# Substitutions in a nanobody against ComK

The target is competence protein ComK from Bacillales.

Target sequence: MQKNYYVEKKMILMMGEYDHYGKQCARVMAGKSSFLVDRTPLQLLDDTLTYIGFDLRGAMASAKLILGERAWCPIIVNPYLGICLFPNKSPYNADCIWFNPEHIVRTKALRNKTEVELSNGLSIIVDSKLTFFNNRIHKANQLMQISMERGNHPGPILFCLEPKKRHQITKEKTGKYNFSNLADSQKIKESIGSID

Starting nanobody, numbered sequentially along the chain: QVQLVESGGGLVQPGGSLRLSCAASGRTFSHLTMNWVRQPPGKGLEWVSGIYFGGLLLTYADSVEGRFTIIRDNDKKMVYLQMTSLKTEDTAVYYCAKGSFFGNLDELDYEGQGTQVTVSS

Co-folded model of the target and the binder:
Amino acid sequence: MQKNYYVEKKMILMMGEYDHYGKQCARVMAGKSSFLVDRTPLQLLDDTLTYIGFDLRGAMASAKLILGERAWCPIIVNPYLGICLFPNKSPYNADCIWFNPEHIVRTKALRNKTEVELSNGLSIIVDSKLTFFNNRIHKANQLMQISMERGNHPGPILFCLEPKKRHQITKEKTGKYNFSNLADSQKIKESIGSID
Amino acid sequence: QVQLVESGGGLVQPGGSLRLSCAASGRTFSHLTMNWVRQPPGKGLEWVSGIYFGGLLLTYADSVEGRFTIIRDNDKKMVYLQMTSLKTEDTAVYYCAKGSFFGNLDELDYEGQGTQVTVSS
């Protein structure tokens, strides 16, 4: 059993598993491998997020706000690598499964259930209607897209409506640096200084 | 801690149906992922099917998908394997096993005597 694991792009899915002492661990499928981690799924997600400067509470809260969802939201686990995972049920249930939509090749109706073909060639059956399961995939992709768009175009957009000349720090002939033009750039600092 | 007893095997003709049962004992059954494995005559073990402890996730070997159905009843501590469209190559001793959802044989724990399924004309 591994002590630690950080979510990586090749991770296909993650689920809870009890050891024979009744301790909750994380079963991870990555590529063609399956291994047990001595962390719960939620701890593993939080470990991954804190390693890169975020946390699970913040990731969950932002996803709810961005998507307007109340429960079962996908989360961005690593925005730099583009890793977003979605749960098939409440994240607080011991049998919750976290899917990486990049590793779902195909979904197909199987009566009232969904057959899911994974990138490693394995097919699994999820006891969920196809439309419901596919909506979860869509929400995960939507969250990643919206988050990346907002990250590239920070608000308020009003600072972009009147473009100012870029001020340069120059060395004057007297050996002094000219900082007088930086005062016009202070308007951007106001948005930075209000982050909580 | 969990004891597993298989039953329901028998002799059946090709195309027939049979339902295997696995009775479990122990207080942690509802936390266990359950599997069926089989041993054909003169061959090694092969994984057949698995069901996650919450019951919402199922897997089947390609050779049985569409023909076999795994079912669990946590209240009765039972796992079933409903077999239909049986073929002669389904002839094997079938074991109920606890362990990994993904059917990894070296992670499965099986200790019952198994139940014989024989499919012949």

All structures and outcomes here are predictions from a structural model, unverified by measurement.

1. Scoring of F101Y against the target places it far below the starting design in predicted binding. The binder's Phe101 rests against target Met15, whereas the tyrosine variant has no reliable docked position. The added hydroxyl may be poorly suited to this nonpolar contact. The starting sequence remains the working design.

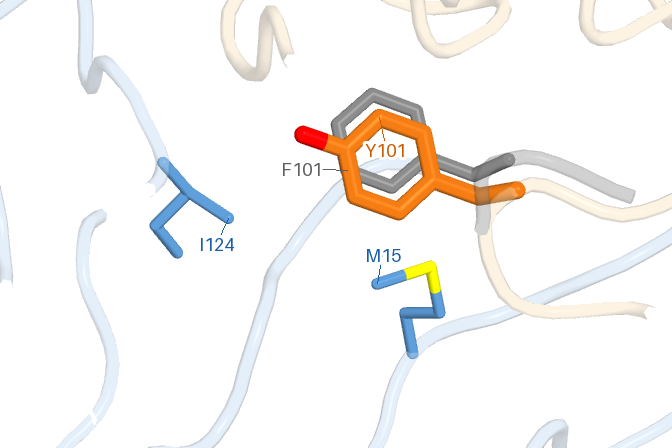
F101Y beside target Met15 and Ile124, with the old side chain gray, the new one orange and target residues blue. These views use one predicted model apiece and draw its polar contacts as dashes; the text follows the consensus of the predictions, so the two can differ.

2. The computed verdict on F53E is sharply reduced binding. The binder's Phe53 lies against target Tyr18, Ala94 and Asp95, and with glutamate the model cannot place the nanobody confidently. Losing the ring and bringing a negative charge toward Asp95 could both contribute.

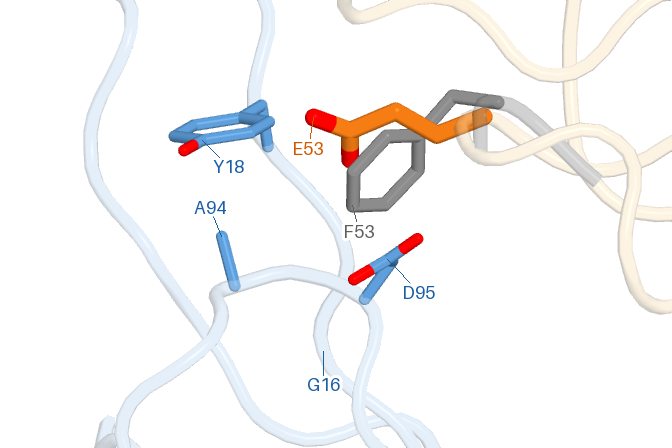
F53E laid onto the earlier pose, near target Tyr18, Ala94 and Asp95.

3. Our model suggests that Y52R, F53L and F102Y together severely hinder recognition of the target. The binder's Tyr52 touches target Met15, Asp95 and Ile97 and hydrogen-bonds to the Gly16 backbone, while binder Phe102 meets target Leu13, Met15 and Met29. Three aromatic side chains change at once and no dependable complex emerges, so the loss cannot be assigned to any one.

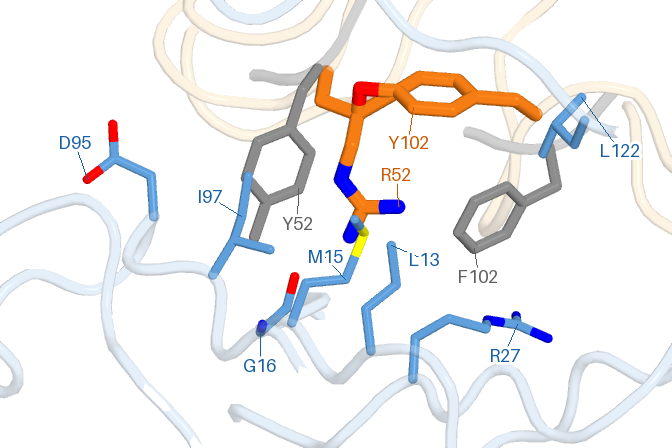
Y52R and F102Y laid onto the earlier pose, near target Leu13, Met15, Asp95 and Ile97.

4. Scoring of H31R, Y52N and F53P places their predicted binding far below that of the working design. The binder's His31 and Phe53 both contact target Tyr18, so this variant alters two partners of that ring along with neighboring position 52. Its placement is uncertain, and the separate effects cannot be read.

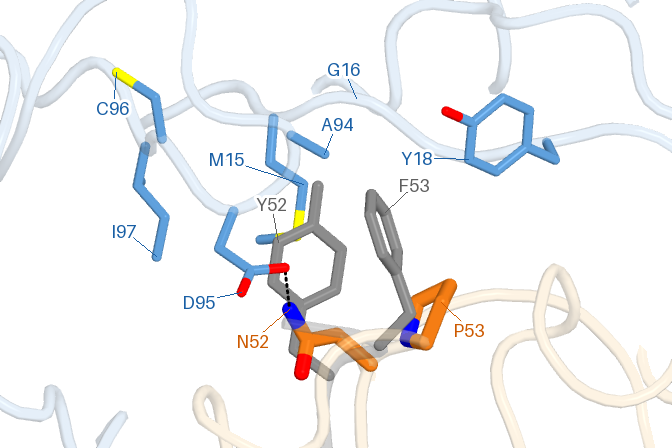
Y52N and F53P near target Met15, Tyr18 and Asp95.

5. For G55P, L56Y and L57Y, the modelled verdict is much weaker binding. In the working design, Gly55 grazes target Asp127, Leu56 contacts target Lys89 and Asp127, and Leu57 meets target Ile97, Ile124 and Val126. The variant finds no convincing fit, perhaps because a rigid proline and two larger rings distort this closely apposed stretch.

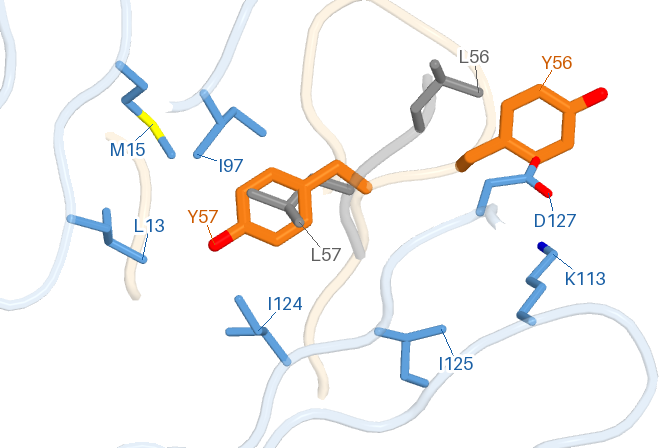
L56Y and L57Y laid onto the earlier pose, near target Ile97, Ile124 and Asp127.

6. Our model suggests that L56S enhances recognition of the target. Serine gives up leucine's packing against target Lys89 and Asp127 but keeps the backbone-to-backbone hydrogen bond with Asp127. A small polar side chain probably suits these charged neighbors better than a hydrophobic one. L56S joins the working design.

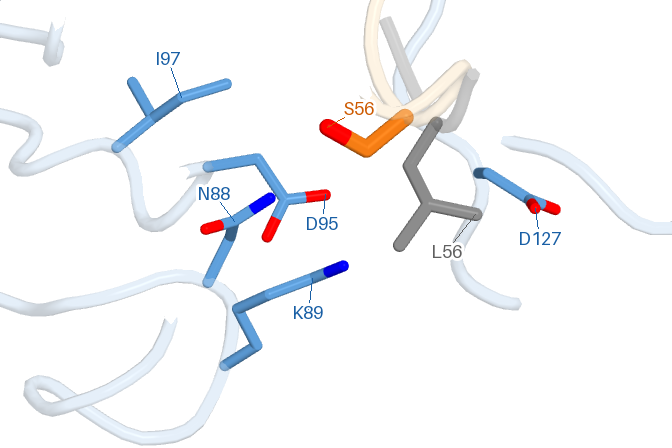
L56S near target Lys89, Asp95 and Asp127.

7. Scoring of F53P alone puts its predicted binding far below the working design's, with no trustworthy pose. Proline removes the ring that meets target Tyr18 and also constrains the backbone. This substitution could be enough to explain variant 4, leaving the value of its two companions open.

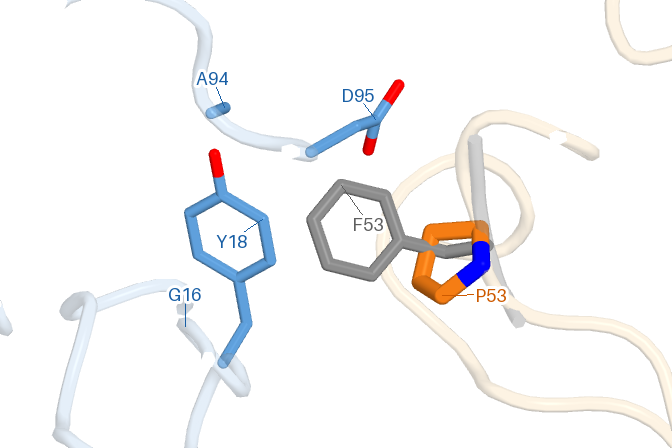
F53P near target Tyr18, Ala94 and Asp95.

8. The predicted verdict on Y52N is improved binding. Asparagine still touches target Met15 and gains a hydrogen bond to Asp95, while giving up tyrosine's bond to Gly16 and its packing against Asp95 and Ile97. The binder's Ser56 also gains hydrogen bonds to target Lys89 and Asp95, although binder Phe102 loses contact with target Ile124. The smaller residue seems to let a polar network form around Asp95. Y52N is carried forward with L56S.

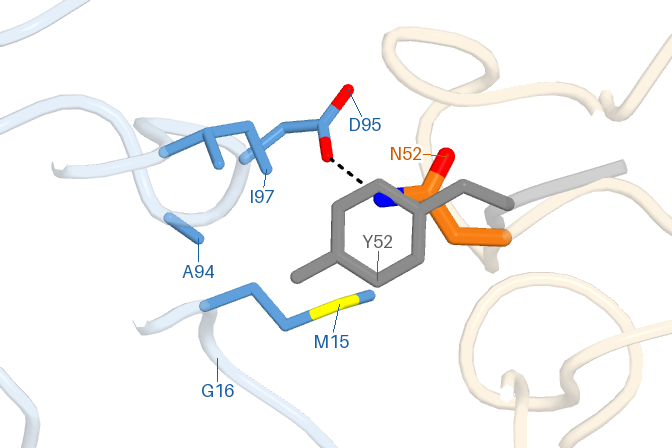
Y52N near target Met15, Gly16, Asp95 and Ile97.

9. Our model suggests that F102I greatly hinders recognition of the target. The binder's Phe102 now sits against target Leu13, Met15, Met29 and Ser34, but the isoleucine variant cannot be positioned reliably. Hydrophobicity alone appears insufficient, since a shorter, branched side chain may not cover the patch as a flat ring does.

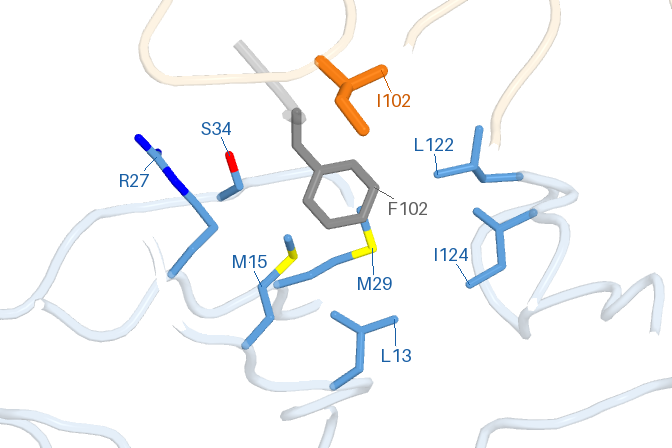
F102I laid onto the earlier pose, near target Leu13, Met15, Met29 and Ser34.

10. Scoring of H31R places it about level with the working design in predicted binding. Arginine leans against target Tyr18 as histidine does, which suggests that either side chain can supply this contact. The working design keeps His31.

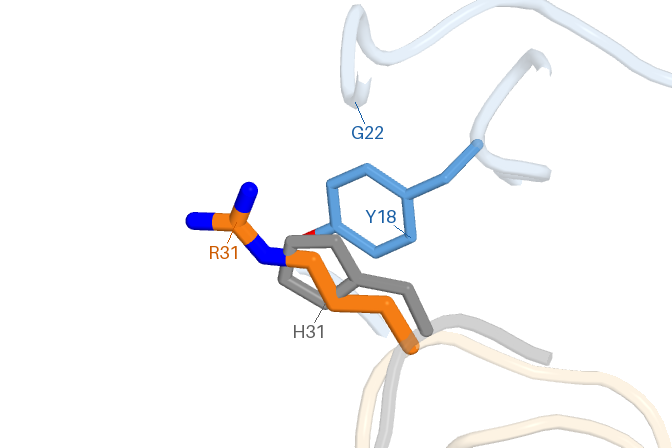
H31R near target Tyr18 and Gly22.

11. The computed verdict on F53V, G55E and S100T is greatly reduced binding. Beforehand, binder Phe53 contacts target Gly16, Tyr18, Ala94 and Asp95, binder Gly55 skims target Asp95 and Asp127, and binder Ser100 hydrogen-bonds to target Arg27. Afterward, no arrangement is credible. The missing ring and a glutamate near two aspartates are both plausible causes, but this variant isolates neither.

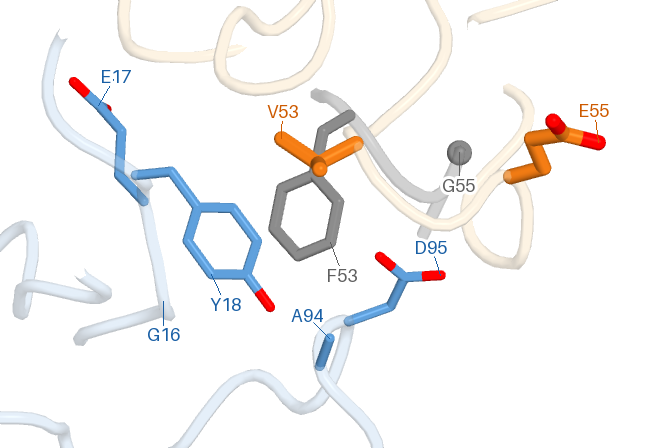
F53V and G55E near target Tyr18, Ala94 and Asp95.

12. Our model suggests that N52M hinders recognition of the target. Methionine touches target Met15, Asp95 and Ile97 but loses asparagine's hydrogen bond to Asp95. Tyrosine makes similar packing contacts and also ranks below asparagine, so a polar partner for the aspartate appears more valuable here than added bulk.

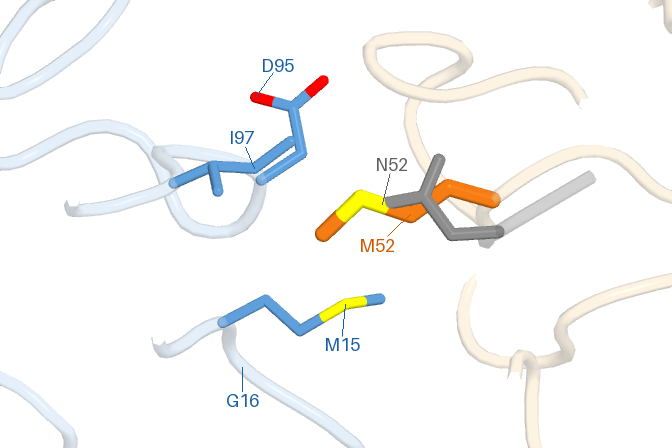
N52M near target Met15, Asp95 and Ile97.

13. Scoring of L57F puts its expected binding below the working design's. Both side chains contact target Met15 and Ile97, but phenylalanine trades Val126 for Leu13 and Ile124. Elsewhere, binder Asn52 and Phe101 lose contact with target Met15, and binder Ser100 loses its bond to target Arg27. The larger ring seems to fit at its neighbors' expense.

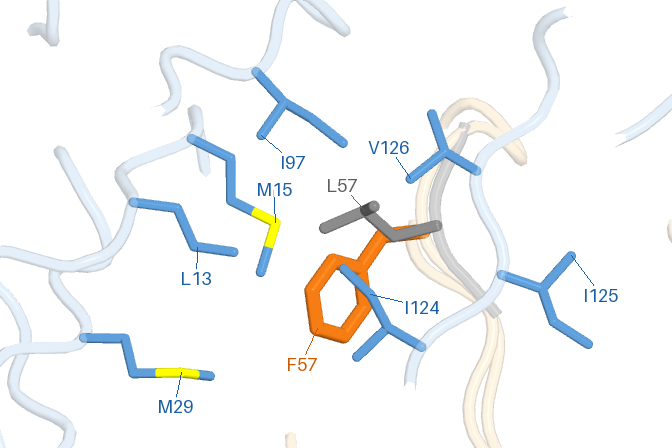
L57F near target Leu13, Met15, Ile97, Ile124 and Val126.

14. The modelled verdict on S100R is a large drop in binding, with the complex left poorly defined. Serine's hydroxyl bonds to target Arg27, whereas arginine would bring a long, positive side chain toward that same positive residue. Repulsion and crowding are both likely explanations.

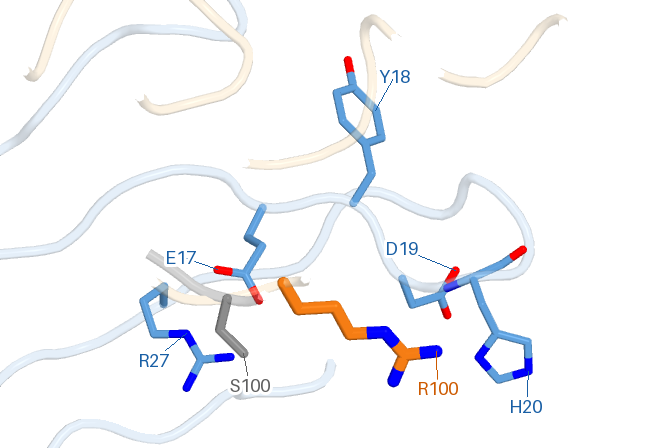
S100R laid onto the earlier pose, near target Glu17 and Arg27.

15. Our model suggests that F53S strongly hinders recognition of the target. Where phenylalanine spans target Gly16, Tyr18, Ala94 and Asp95, serine only brushes Asp95. The binder's Gly54 gains a backbone hydrogen bond to that aspartate, but its Asn52, Ser56 and Leu57 lose contacts with target Met15, Lys89 and Val126, respectively. The ring may therefore help seat the whole loop.

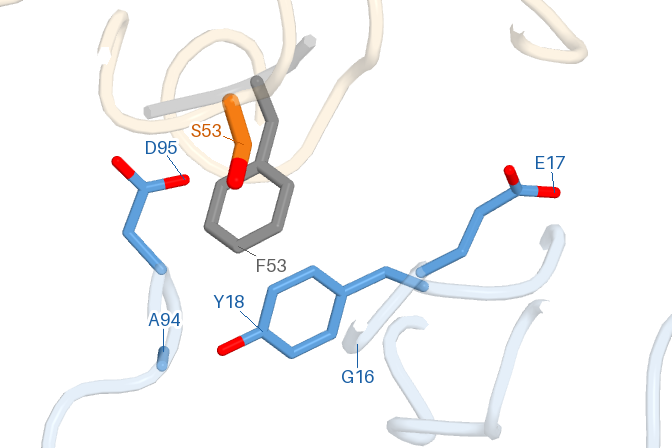
F53S near target Gly16, Tyr18, Ala94 and Asp95.

16. Scoring of H31R, F101L and D109E together places them above the working design in predicted binding. The binder's Arg31 keeps the contact with target Tyr18, its Leu101 touches target Met15 more lightly than phenylalanine does, and position 109 has no consistent target contact with either side chain. Binder Asn52 and Leu57 lose packing against target Met15, and Leu57 also leaves target Val126. These contacts do not explain the gain. H31R is about neutral alone and the other two are untested separately, so the credit goes to the set, and all three are kept.

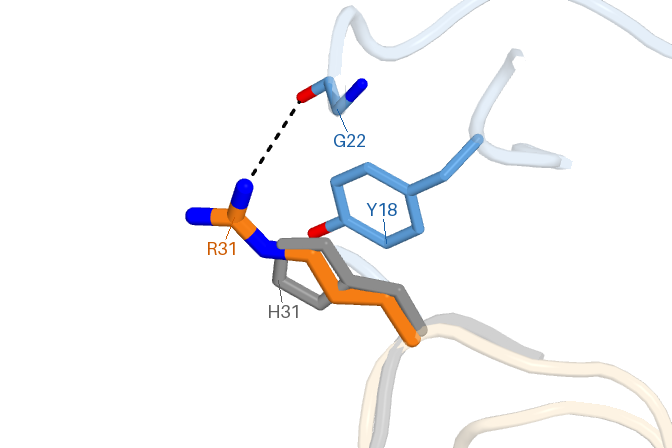
H31R near target Tyr18 and Gly22.

The best design overall carries H31R, Y52N, L56S, F101L and D109E. It is predicted to bind far better than the start, and its interface is modelled with confidence.

Final sequence: QVQLVESGGGLVQPGGSLRLSCAASGRTFSRLTMNWVRQPPGKGLEWVSGINFGGSLLTYADSVEGRFTIIRDNDKKMVYLQMTSLKTEDTAVYYCAKGSLFGNLDELEYEGQGTQVTVSS

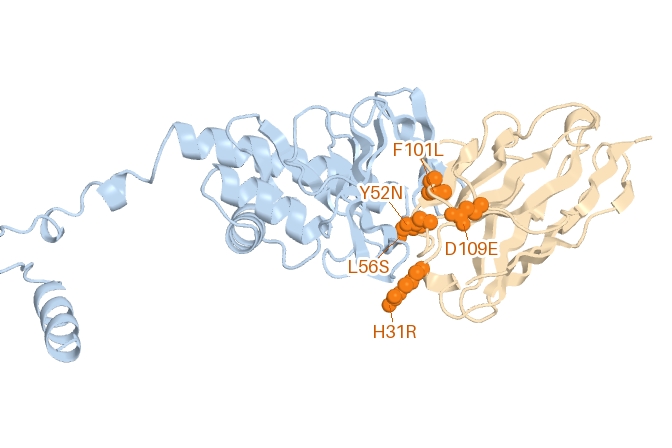
The final complex, with the target pale blue, the binder pale orange and side chains that differ from the start as orange spheres.

Against ComK, the predictions favor two phenylalanine anchors on the binder: Phe53 against target Gly16, Tyr18, Ala94 and Asp95, and Phe102 on the hydrophobic patch around target Met15 and Met29. They also favor small polar side chains facing charged residues, with Asn52 bonding to target Asp95, Ser56 to target Lys89 and Asp95, and Ser100 to target Glu17 and Arg27. Leucine suits binder position 57, beside target Ile97 and Ile124. Binder residues 58 to 60 lie along the target strand at Ile124 and Ile125, though their preferences are untested. Position 31 accepts histidine or arginine, and position 101 accepts phenylalanine or, in the final combination, leucine.

The predictions disfavor replacing either anchor, putting bulky side chains at 52, 56 or 57, and introducing arginine at 100 or tyrosine at 101.